Minibinder mutations against a Thiotrichaceae ATPase

The target is an ATPase from Thiotrichaceae, possibly a single domain of it. Its site combines helices, strands and loops, and is largely hydrophobic with a few charged residues.

Target sequence: MTRKIGMKLIFMGSQALADGFTLLGFETFSNATTETVESELSKLIKSKERALVFIEDSLTRQPGPSFLRARTEVAEIIITEIPPLNAPNNYHSSVEKLVARVLGPSVLDS

Starting binder, an 81-residue helical miniprotein: NDDDDDDDEDEEMFREAAERVIKKFAKLIEKKGPKMSRKDRKAAKRTLKAMLFVFDNAKMLKKEAKAELIDKAKDVLKALN

The predicted pose of the binder on its target:
């Protein structure tokens, strides 16, 4: 008697990444703040739903109590922090290296 | 003979989520591929690159599962071009 429970797929972050997640049917919170993160994680903790939550890392620098609890104590919630892939000057080269390693360098030049 | 501990449940949950994400990309491309606007195609590529980063860095995934997910994501990215 095994029952599979659906998993919520949630993104919180900038509009640039949220647009793509929305196209995939994710529940998205564009232009999210740390208050958004606290509110939505609090809801997930109370509902006990299985969830994969993608959060841009700028929103986790000042973690609130719901974030800390969800990350450390709630097995139903997996939090994955995402660097800002559209940051023009900073860390996009590490993402490009990852993409090139997986797909080959020609993909980056197109 | 280490076989069962809590790591297997976390891996299964994450793998199930990752497979669902890849299926959503595949359906998006299948239904909208030629009709997808340039703006939407760029947004989908951005999200897929983020997902590739997540898969590559997922400590809970076994090596074989990670490779399968990355291969499927690679096919999706080629289809977006």
């Amino acid at each position: 008697m095994t029952r599979k429970i659906g998993m919520k797929l949630i993104f919180m972050g900038s509009q640039a990444l949220a647009d793509g997640f929305t196209l995939l049917g994710f529940e998205t919170f564009s232009n999210a703040t740390t208050e958004t993160v606290e509110s939505e994680l609090s809801k997930l903790i109370k509902s006990k739903e299985r969830a994969l939550v993608f959060i841009e890392d700028s929103l986790t620098r000042q973690p609130g109590p719901s974030f800390l609890r969800a990350r450390t104590e709630v097995a139903e919630i997996i939090i994955t922090e995402i660097p800002p892939l559209n940051a023009p000057n900073n860390y996009h080269s590490s993402v490009e290296k990852l993409v090139a390693r997986v797909l080959g360098p020609s993909v980056l030049d197109s | 003979n280490d076989d069962d501990d809590d790591d297997d449940e976390d891996e299964e949950m994450f793998r199930e989520a990752a497979e669902r994400v890849i299926k959503k990309f595949a359906k998006l491309i299948e239904k909208k591929g030629p009709k997808m606007s340039r703006k939407d195609r760029k947004a989908a590529k951005r999200t897929l690159k983020a997902m590739l980063f997540v898969f590559d860095n997922a400590k809970m995934l076994k090596k074989e599962a990670k490779a399968e997910l990355i291969d499927k994501a690679k096919d999706v990215l080629k289809a977006l071009n």

All structures and binding outcomes here come from computation, and none has been measured. Each variant is made from and compared with the baseline, the best design so far. Mutations always refer to the binder.

The first variant is F25Y, at a helix 1 phenylalanine that rests against target L24. Predicted affinity falls sharply, and the binder has no reliable placement. The hydroxyl probably adds bulk and polarity that this spot beside a leucine cannot accommodate.

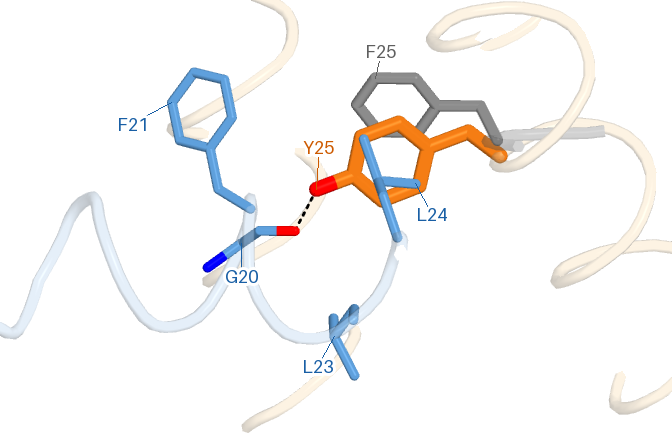
F25Y near target G20, F21, L23 and L24, with the old side chain gray, the new one orange and the target's residues blue. Each close-up shows one of several predicted models, with close polar atoms joined by dashes; the text goes by what most predictions agree on, which may be fewer bonds.

M13Q, R20I, A44W and V54Q come together. In helix 1, M13 lies against target M7, R50, E76 and I78, while R20 meets target L9 and hydrogen-bonds to the target backbone at M7. In helix 2, A44 grazes target G20 and L23, and V54 contacts target T80. The modelled interface deteriorates badly, leaving no trustworthy pose. Lost hydrophobic packing, the missing hydrogen bond or the tryptophan's bulk could each be responsible.

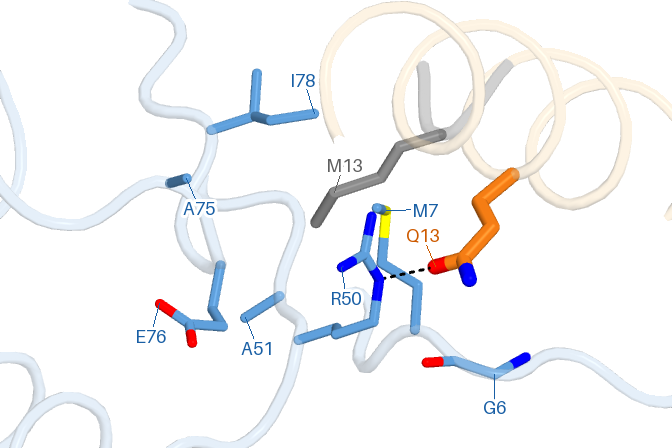
M13Q with target M7, R50, E76 and I78.

D40N removes the charge from a helix 2 residue lying against target L23. Computed binding stays about level, and the baseline is retained. The similarly shaped asparagine keeps the contact, suggesting that the charge matters little.

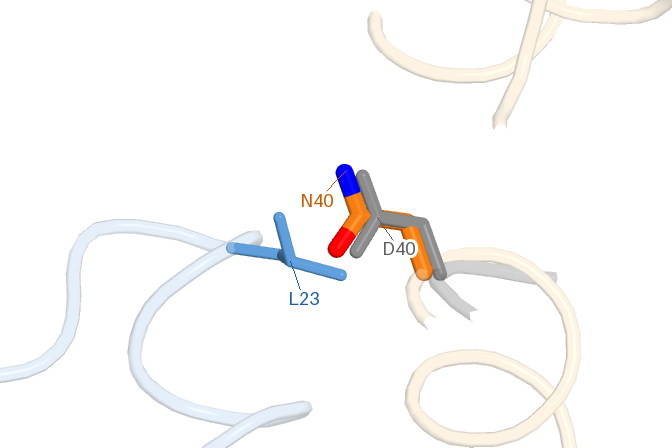
D40N beside target L23, with the old binder laid onto the new pose.

The next variant combines M13F, A43E, R46E and L52V. M13 occupies the target patch around M7 and I78, and A43 touches target D19. R46 meets target L17 and A16, hydrogen-bonding to the latter's backbone, while binder L52 only brushes target L98, V102 and L103. Computed binding goes down steeply, with no dependable pose. Repulsion between the new glutamates and target D19 is plausible, as is a poor fit for the rigid ring at 13.

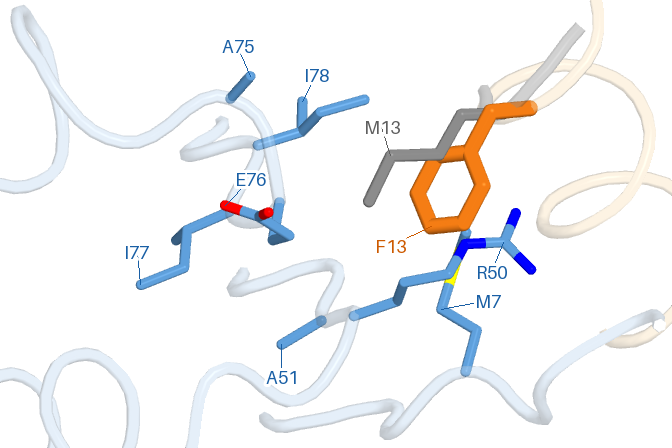
M13F with target M7, R50, E76 and I78, the variant laid onto the earlier design's pose.

K74R alters a helix 3 lysine that contacts target L103. Predicted affinity is essentially unchanged, so lysine stays. The arginine only skims target V102, and binder F53 leaves target L98, implying that neither lost contact is critical.

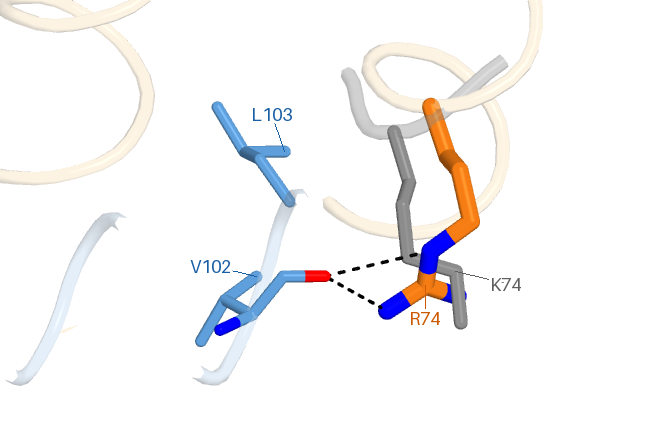
K74R near target V102 and L103.

R20L, K24L and F25H all lie in helix 1. R20 supplies the hydrogen bond to the target's M7 backbone, K24 lies along target L9 and L24, and F25 also meets target L24. The modelled interface deteriorates severely, and no convincing pose emerges. Leucine cannot replace arginine's hydrogen bond, and histidine puts another polar ring at 25; either might contribute.

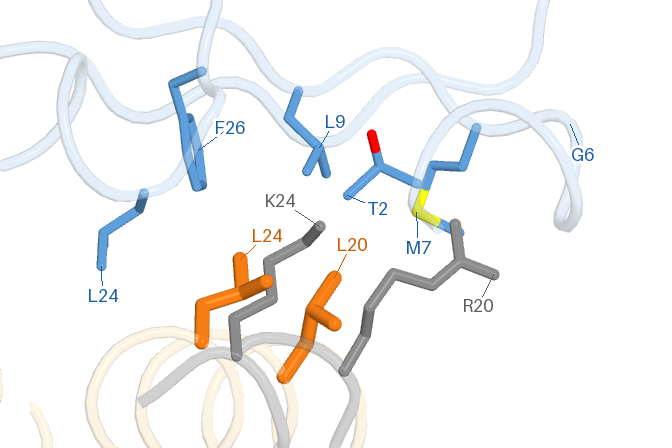
R20L and K24L with target M7, L9, L24 and F26.

In K24R, A44L and T47A, the lysine starts against target L9 and L24, and A44 hardly reaches target G20 and L23. T47 sits on target G20 and F21, hydrogen-bonding to the backbone of F21. Predicted affinity rises, and all three mutations enter the baseline. R24 keeps the contact with target L24, L44 reaches target L23 and L24, and A47 still covers target G20 and F21. Binder A50 also gains target F21, although R46 loses its hydrogen bond. Filling space at 44 while trimming 47 may seat the helix more snugly, but the individual contributions are unknown.

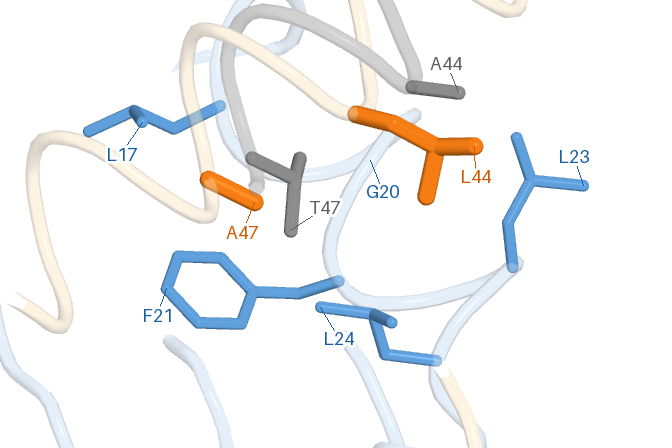
T47A and A44L with target G20, F21, L23 and L24.

A17V, R46M and K49R follow. A17 lightly touches target M7, L9 and L52, R46 contacts target A16, and K49 meets target Y91 and V99. Computed binding goes down. V17 engages its neighbours more fully, M46 moves to target L85 and Y91, and R49 keeps only target Y91. The binder shifts, however, separating F14 from target I78 and E16 from target M7. Extra bulk at 17 may be pushing helix 1 out of place.

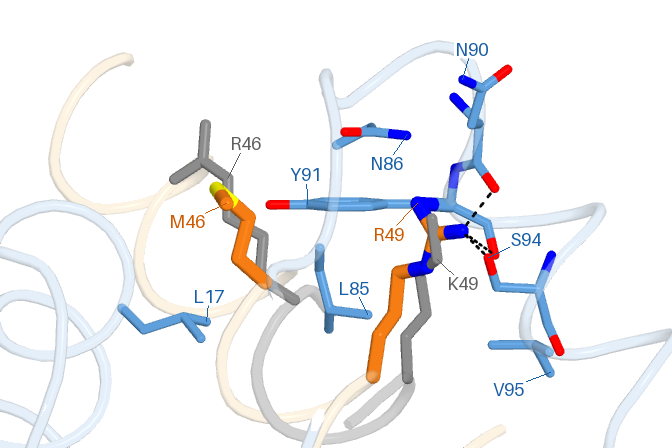
K49R and R46M with target L17, L85, Y91 and V95.

Another variant carries D6E, D40L and L44V. D6 has no consistent partner, D40 touches target L23, and L44 spans target L23 and L24. A large fall in predicted affinity follows, and the placement becomes uncertain. Valine is shorter than leucine and less suited to helices, so it may give up useful packing, though the other mutations could share the blame.

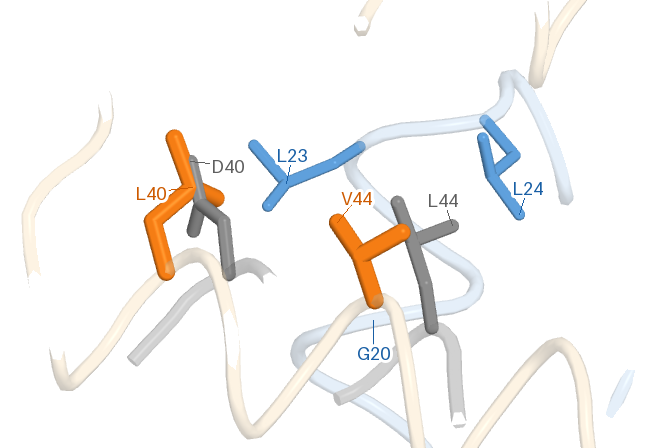
L44V and D40L with target G20, L23 and L24.

A47R changes the alanine lying on target G20 and F21. Computed binding goes far down, and the model finds no credible pose. Glycine lets a neighbouring helix approach closely, which probably leaves no room for a long, charged side chain.

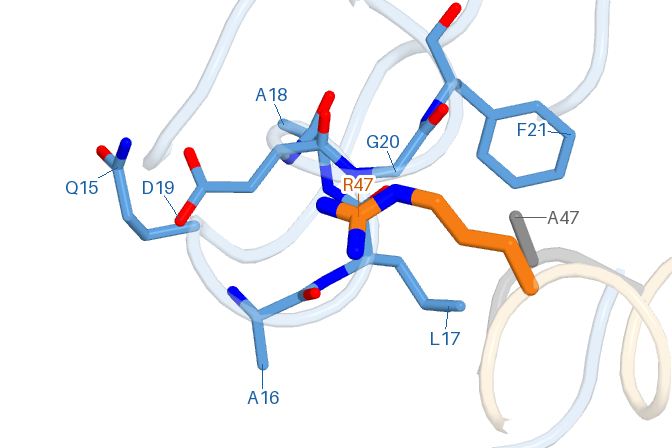
A47R near target D19, G20 and F21, the variant laid onto the earlier design's pose.

R38F, L52F, M60Y and K78R are spread more widely. R38 has no regular contact, binder L52 rests on target L98, loop residue M60 grazes target I78, and K78 grazes target V102. The modelled interface deteriorates greatly. F52 reaches target V95 and V99, while the other new side chains find no lasting partner. The pose moves, pulling F14, E16 and L44 off target I78, M7 and L23 respectively, perhaps because the larger ring at 52 displaces the binder.

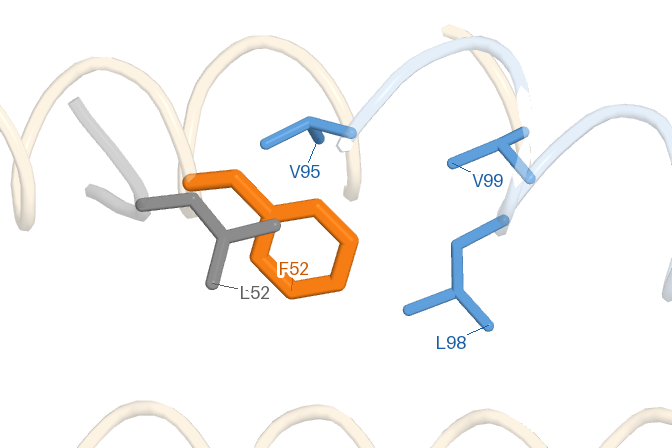
L52F with target V95, L98 and V99.

V21Q, R24T and F53R are tested together. V21 contacts target L24 and F26, R24 lies on target L24, and F53 meets target P83, Y91 and V95. Predicted affinity falls heavily, with no well-defined pose. Putting polar or charged groups against these hydrophobic surfaces is a likely cause.

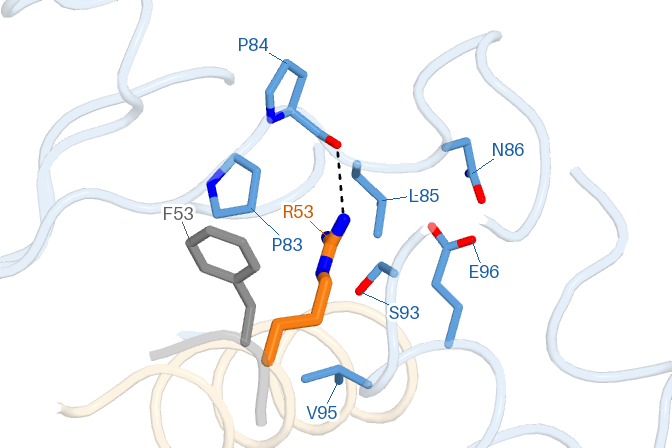
F53R with target P83, L85 and V95.

R24Q, L28Q and A43R change residues that touch target L24, L23 and D19 respectively. Computed binding goes down. Q24 keeps its contact, Q28 hydrogen-bonds to the target backbone at L23, and R43 forms a salt bridge with target D19. Meanwhile, binder V21 loses target L24 and binder L52 loses target L98. The new polar bonds may not repay the cost of shedding water and hydrophobic packing.

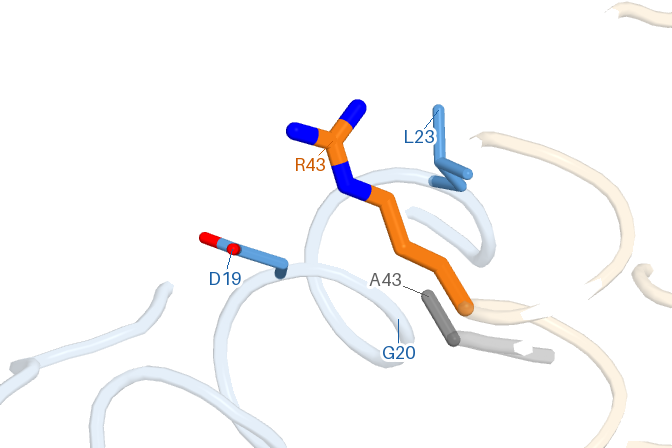
A43R with target D19, G20 and L23.

V21I enlarges the valine that sits against target L24 and F26. Predicted affinity holds about steady, and the baseline keeps valine. I21 trades target L24 for L9, R24 gains a hydrogen bond to the target backbone, and V54 picks up target I82. Either branched hydrophobic residue appears to serve.

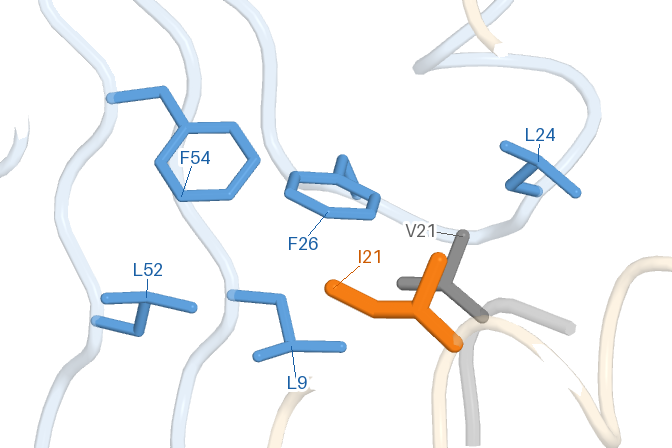
V21I with target L9, L24 and F26.

F25A removes the ring that leans on target L24. The modelled interface improves, and this becomes the baseline. Alanine scarcely reaches that leucine, and binder F14, E16 and L52 each lose a contact, so the contacts do not explain the gain. Together with the tyrosine result, it suggests a position that prefers less bulk.

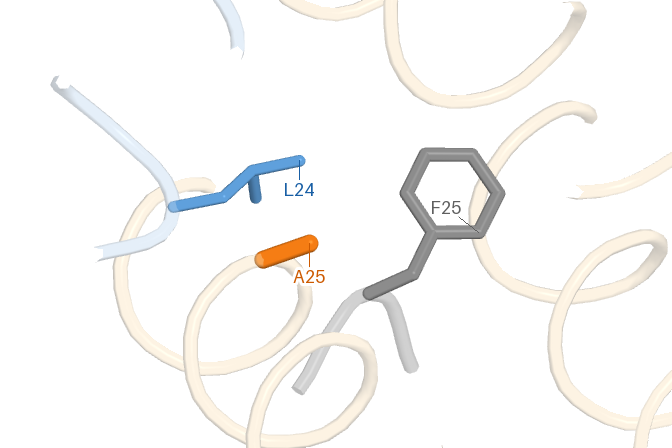
F25A beside target L24.

D10L, A17G, M51L and F53L span helices 1 and 2. D10 touches target I78, A17 touches target M7, M51 meets target F21 and F54, and F53 covers target P83, V95 and L98. Computed binding goes up, and all four are kept. L10 offers target I78 a hydrophobic partner, G17 makes only faint contact, L51 retains target F54, and L53 meets target P83 and L85. Binder F14 and E16 regain target I78 and M7. Helix 1 may settle closer without a side chain at 17, though no mutation is isolated here.

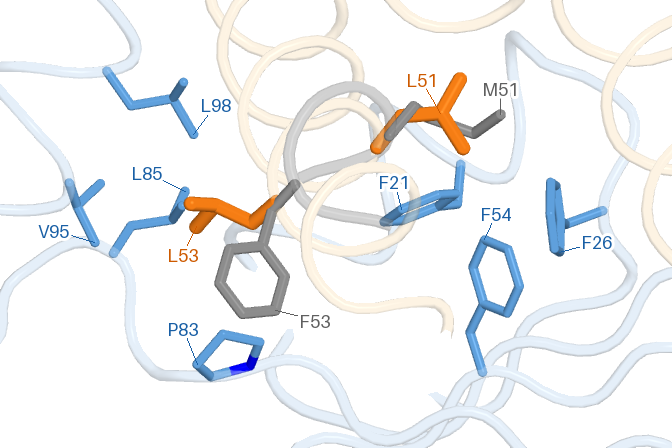
F53L and M51L with target F21, F54, P83 and L85.

This last baseline is the best design overall, carrying D10L, A17G, K24R, F25A, A44L, T47A, M51L and F53L. Its predicted affinity is far above that of the start, and its interface is modelled with confidence.

Final sequence: NDDDDDDDELEEMFREGAERVIKRAAKLIEKKGPKMSRKDRKALKRALKALLLVFDNAKMLKKEAKAELIDKAKDVLKALN

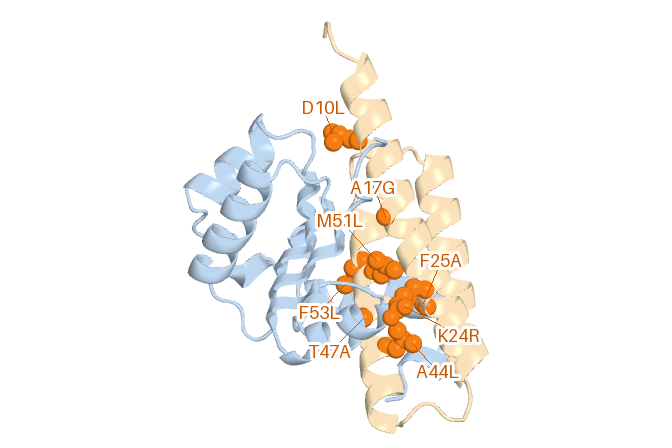
The final complex, with the target pale blue, the binder pale orange and side chains that differ from the start as orange spheres.

Against this target, the predictions favor hydrophobic side chains of well-matched size. In binder helix 1, L10, M13 and F14 cover target I78, and valine or isoleucine at 21 meets target F26. In helix 2, L44 spans target L23 and L24, L51 and V54 contact target F54, and L53 reaches target P83 and L85. Polar support comes from binder E16, paired with target R50, and from R20 and R24, which hydrogen-bond to the target backbone. Many of these residues were changed only in groups or not at all, so their separate value is uncertain.

The predictions also favor small residues at binder positions 25 and 47, and possibly 17, while 40 and 74 tolerate conservative swaps. The clearest things to avoid are tyrosine at 25 and arginine at 47. The grouped mutations further argue against polar replacements on the hydrophobic face, added acids near target D19, and extra bulk that shifts the binder.